Designing a nanobody against a Legionella sensory histidine kinase

The target was a sensory histidine kinase/response regulator from Legionella, possibly just one domain of it: MENNQGKRSSDALENKPDLLNLANFPLLNEQAGLNTANSKSVLAEMLTIMVNDSLPNDLARMKEAHDLNDWESTQNIAHKIKGGAVYLGTVRLKMACQHLEHYWKSGHSELLEPLYQQVITVINDSLEAMNDWLEKHG

The site was a mostly helical surface, and the binder began as this nanobody: QVQLVESGGGLVQAGGSLRLSCAASGSTSSIDRIGWYRQAPGKERELVAAIFSLFGYIYYADSVKGRFTISRDNAKNTVYLQMNSLKPEDTAVYYCAAYILEVNEDYWGQGTQVTVSS

Numbering runs sequentially along each chain, without an antibody scheme. The target site included Asn35 to Asn38, a helical face from Val42 to Asp58, and another from Lys80 to Leu88. Nothing was measured; all structures and binding effects were computed. Every swap was in the binder, and "the parent sequence" means the best design at that point.

1. Y57F, Y99F and L101A changed residues touching target Val42, Glu45 and Met46 (Tyr57), Asn35 and Thr36 (Tyr99), and Val86 and Tyr87 (Leu101). The mutant was predicted to bind far less avidly than the parent sequence. Both phenylalanines kept their packing, but the hydrogen bond to target Glu45 vanished and Ala101 hardly reached the surface. Either loss could have mattered.

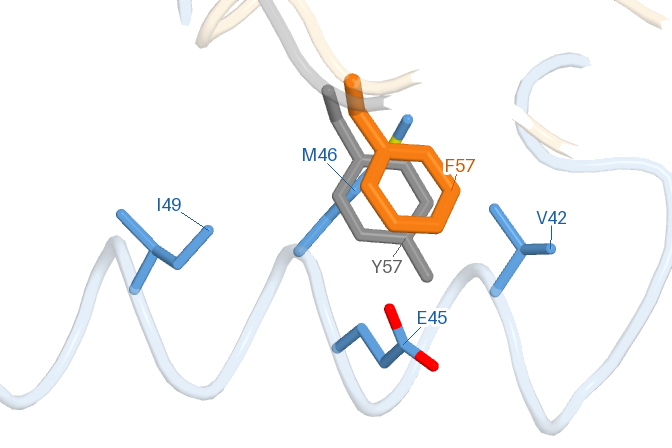
Y57F is shown with the old side chain gray, the new one orange, and target Val42, Glu45, Met46 and Ile49 blue. Dashes in these pictures mark polar contacts in a single prediction; a bond that most other predictions lack is treated as absent in the text.

2. R33M replaced an arginine hydrogen-bonded to the backbone of target Asn35 and Thr36, while F55S and Y57E replaced rings around target Met46. What they did in the model was sharply reduce binding. No reliable pose emerged. Lost hydrophobic cover and an acid near target Glu45 were plausible causes.

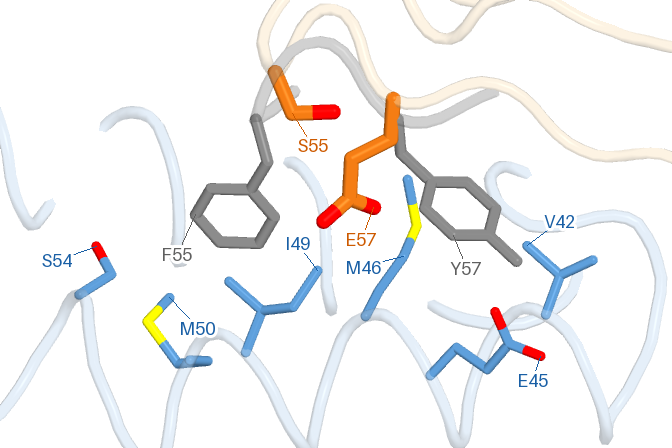
F55S and Y57E are overlaid on the parent pose near target Glu45, Met46 and Met50.

3. R33E changed that same arginine, and L101H changed the leucine against target Val86 and Tyr87. The pair badly hurt predicted binding. The binder sat differently, with Glu33 forming a salt bridge to target Lys94 and His101 keeping the leucine's partners. The new charge pair apparently could not replace the original arrangement.

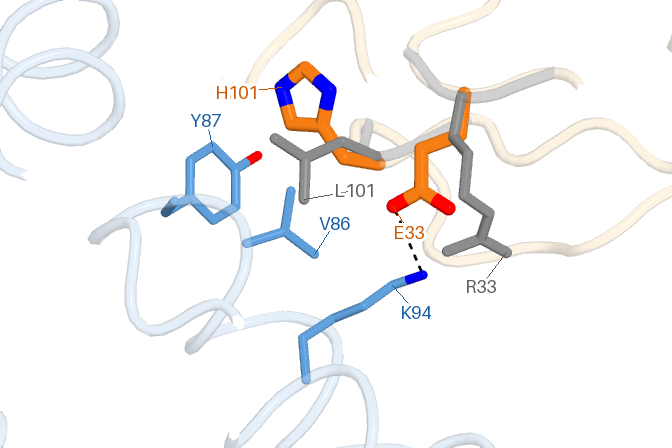
L101H and R33E appear in the candidate's pose with target Val86, Tyr87 and Lys94.

4. S53D, L54Y and L101I surrounded target Tyr87, which Ser53 grazed and both leucines touched; Leu54 also met target Met46 and Leu88. Together they were a predicted improvement and were carried forward. Tyr54 hydrogen-bonded to target Lys80 and lay over Gly83 and Gly84, where the absence of side chains probably left room for a ring. The backbones of Asp53 and Tyr54 bonded to target Tyr87, and Ile101 added target Thr36, although Tyr57 lost its bond to target Glu45. No swap could be credited alone.

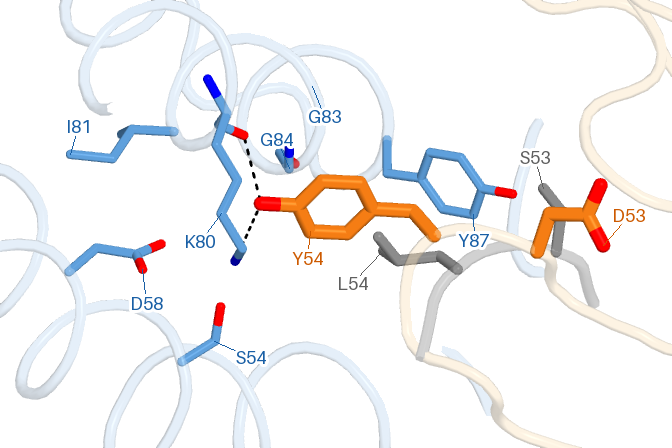
L54Y and S53D are shown with target Lys80, Gly83, Gly84 and Tyr87.

5. F52L changed a ring among target Thr36, Ala37, Val42, Met46 and Tyr87, and I101V shortened a contact with target Thr36, Val86 and Tyr87. As modelled, they rendered the binder far less sticky. Its placement became uncertain, perhaps because the smaller side chains underfilled the interface.

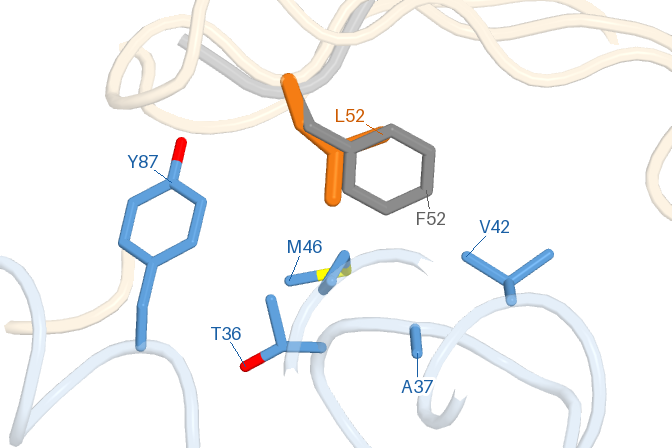
F52L is shown among target Ala37, Val42, Met46 and Tyr87.

6. F52Y added a hydroxyl to that ring, while D106E changed a residue with no lasting target contact. This mutant was expected to bind more avidly and became the parent sequence. Tyr52 hydrogen-bonded to the backbone of target Ala37 and still packed against Val42 and Met46, while binder Leu47 left target Asn38. The new bond was the likelier explanation, since Glu106 stayed unengaged, but the swaps were not separated.

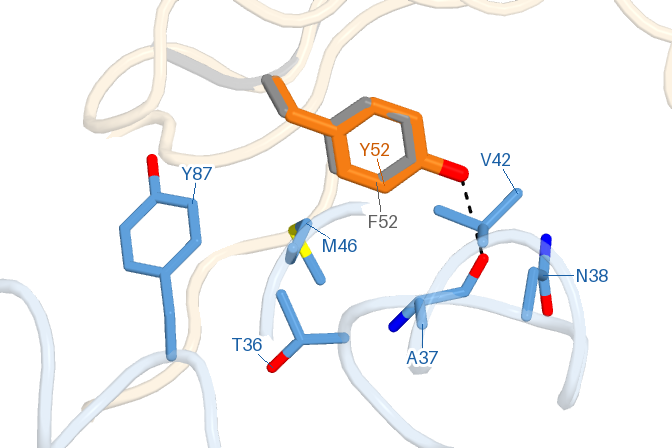
F52Y is shown beside target Ala37, Val42 and Met46.

7. R33G removed the side chain bonding to target Asn35 and Thr36, and Y54H changed the ring reaching target Lys80. What this did, basically, was slash predicted binding. No convincing pose was found. Glycine cannot supply arginine's bonds, and histidine was probably too short to stand in for tyrosine.

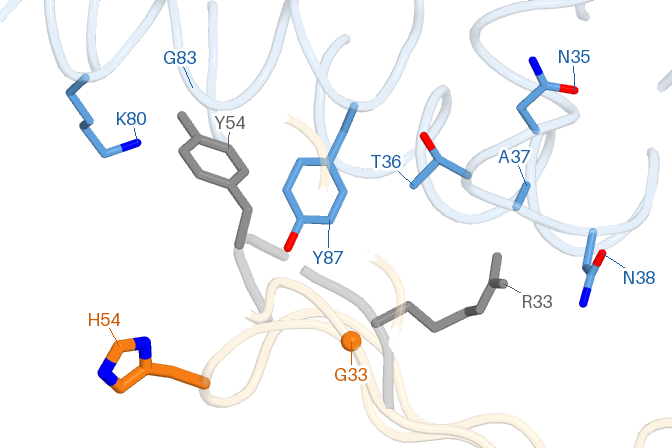
Y54H and R33G are overlaid on the parent pose near target Asn35, Thr36, Lys80 and Tyr87.

8. Y52S, D53T and Y54V changed CDR2 residues hydrogen-bonded to target Ala37, Tyr87 and Lys80, respectively. The change severely hurt computed binding. The contacts could not be placed, but trading large rings for small side chains likely cost both packing and hydrogen bonds.

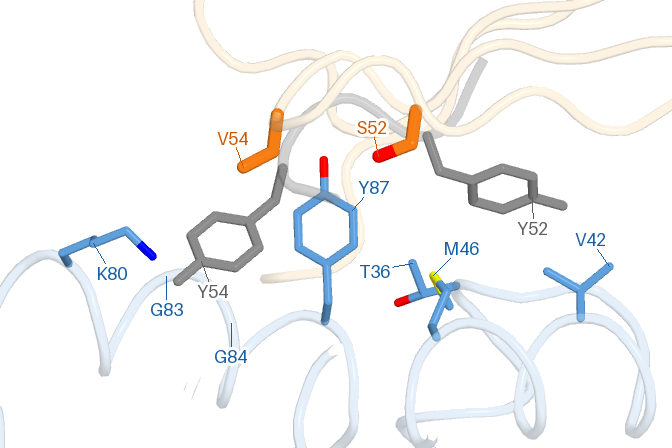
Y54V and Y52S are overlaid on the parent pose near target Val42, Met46, Lys80 and Tyr87.

9. D32L, F55G and Y57D altered contacts with target Tyr87 (Asp32), the hydrophobic patch around Met46, Ile49 and Met50 (Phe55), and Val42 and Glu45 (Tyr57). They were a major setback for predicted binding. The model settled on no clear arrangement. Glycine presumably left the patch bare, and Asp57 may have repelled target Glu45.

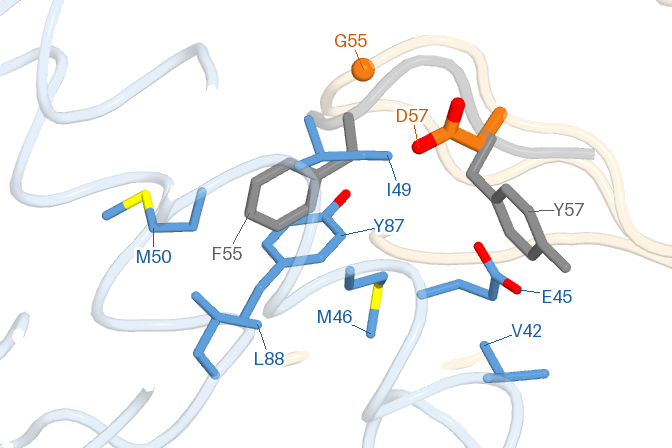
F55G and Y57D are overlaid on the parent pose near target Glu45, Met46, Ile49 and Met50.

10. Y52L and Y59F changed tyrosines touching target Val42, with Tyr52 also bonded to target Ala37. In the prediction, they left the binder much less sticky. There was no dependable pose. Leu52 could not keep the hydroxyl's bond, a likely cost, though Phe59 may have contributed.

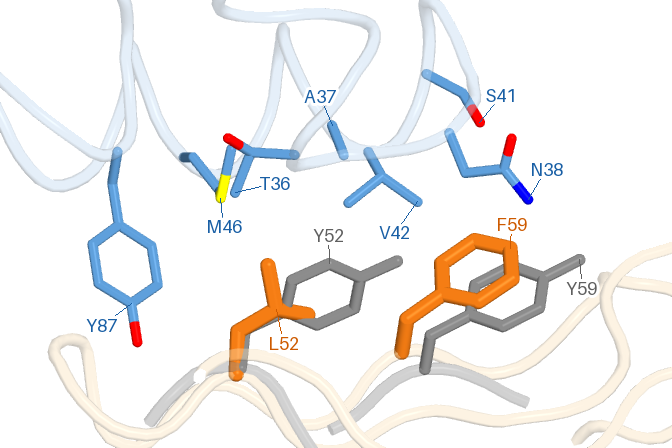
Y52L and Y59F are shown with target Ala37, Val42 and Met46.

11. D32W replaced the aspartate against target Tyr87, and Y57K the ring on target Val42 and Glu45. The candidate was predicted to bind far less avidly. Its geometry was unresolved. Tryptophan may have crowded the site, and any attraction between Lys57 and target Glu45 apparently fell short.

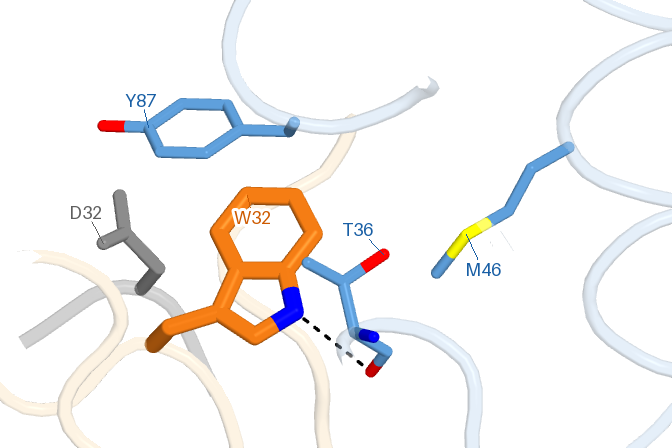
D32W is shown near target Thr36, Met46 and Tyr87.

12. D53S restored serine where the backbone bonded to target Tyr87, and Y57F took the hydroxyl off the ring on target Val42 and Glu45. Their computed effect was to reduce binding greatly. Ser53 kept the backbone bond, and Phe57 packed against target Glu45 and Ile49. These modest shifts did not explain so large a drop.

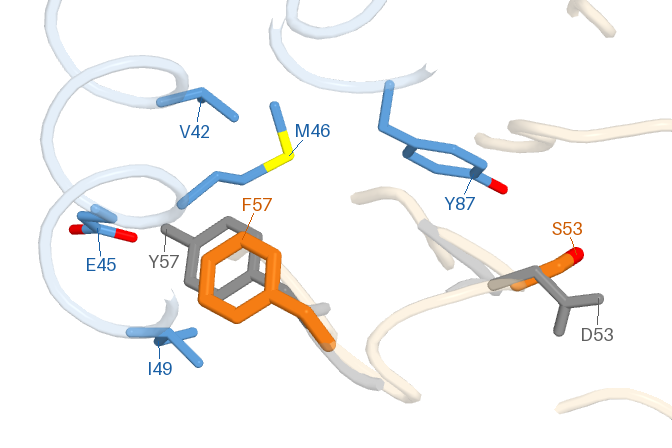
Y57F and D53S are shown with target Val42, Glu45, Ile49 and Tyr87.

13. R33Q changed the arginine bonded to target Asn35 and Thr36, and Y59D the ring on target Val42. The pair strongly hurt modelled binding. Asp59 kept its contact, but Gln33 only brushed target Thr36, and hydrogen bonds from Tyr37 to target Asn38 and from Asp53 to target Tyr87 disappeared. The shorter residue at 33 may have loosened its surroundings.

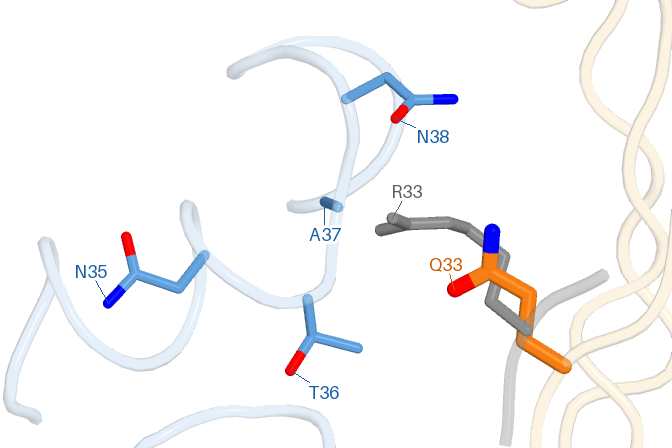
R33Q is shown beside target Asn35, Thr36, Ala37 and Asn38.

14. R33T again replaced that arginine, while I101F enlarged the residue on target Thr36, Val86 and Tyr87. Introduced together, they were a large predicted setback. No trustworthy pose resulted. Threonine probably lacked the reach, and phenylalanine may have been too bulky.

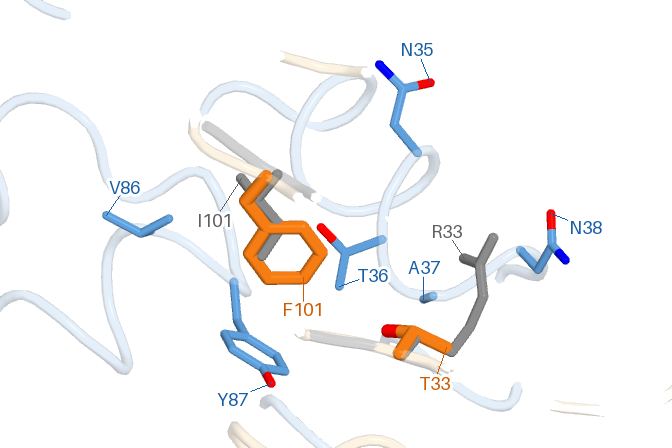
I101F and R33T are overlaid on the parent pose near target Asn35, Thr36, Val86 and Tyr87.

15. D32A, Y54N and Y57R changed residues contacting target Tyr87, Lys80 and Glu45, respectively. By computation, they made the binder far less sticky. Its position was unclear, and losing the flat surfaces of Tyr54 and Tyr57 was one possible reason.

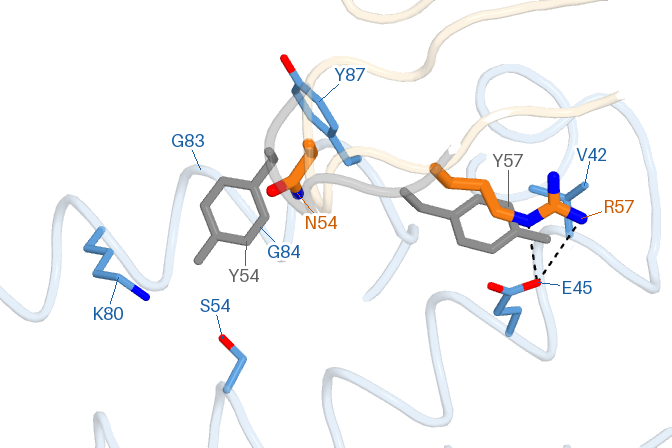
Y54N and Y57R are shown with target Val42, Glu45, Lys80 and Tyr87.

16. D32N and D53V replaced aspartates that made backbone hydrogen bonds to target Tyr87. The mutant was expected to bind more avidly than the parent sequence and was kept. Asn32 retained its contacts and added a hydrogen bond to target Tyr87, which Val53 only skimmed. That bond or the reduced negative charge may have helped, but neither swap was tested alone.

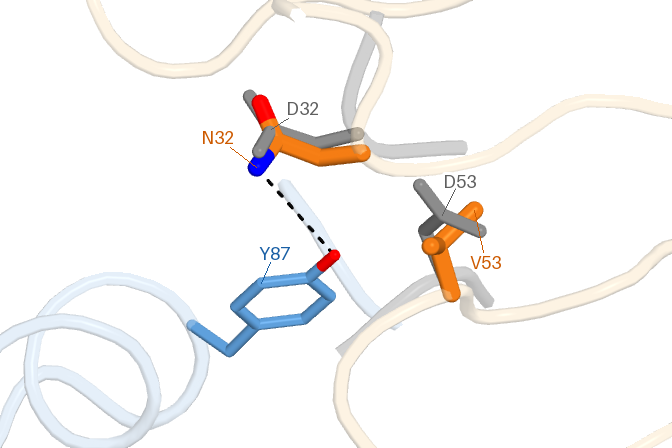
D32N and D53V are shown beside target Tyr87.

Candidate 16 was the best overall, with predicted binding far better than the start and a confidently modelled interface. It carried D32N, F52Y, S53V, L54Y, L101I and D106E: QVQLVESGGGLVQAGGSLRLSCAASGSTSSINRIGWYRQAPGKERELVAAIYVYFGYIYYADSVKGRFTISRDNAKNTVYLQMNSLKPEDTAVYYCAAYIIEVNEEYWGQGTQVTVSS

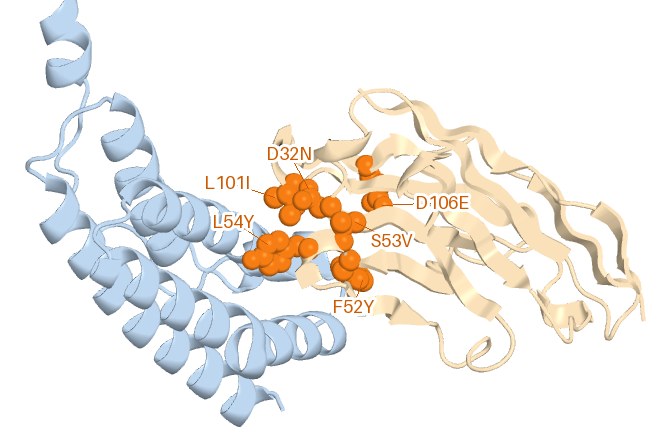
The final complex is shown with the target pale blue, the binder pale orange and the changed side chains as orange spheres.

The predictions favored an aromatic core on the binder: Tyr52 bonding to the target's Ala37 backbone, Tyr54 lying across target Gly83 and Gly84 to reach Lys80, Phe55 covering the patch around target Met46, and Tyr57 and Tyr59 against target Val42. Around target Tyr87, they favored a compact hydrogen-bonding residue at binder position 32 and a medium-sized aliphatic one, such as isoleucine, at 101. Binder Arg33, Tyr37 and Tyr99 held the target's polar stretch from Asn35 to Asn38. The predictions disfavored candidates that replaced Arg33, shrank the binder's rings or traded them for charges, or stripped tyrosine hydroxyls, although each of these lessons came from swaps made in combination.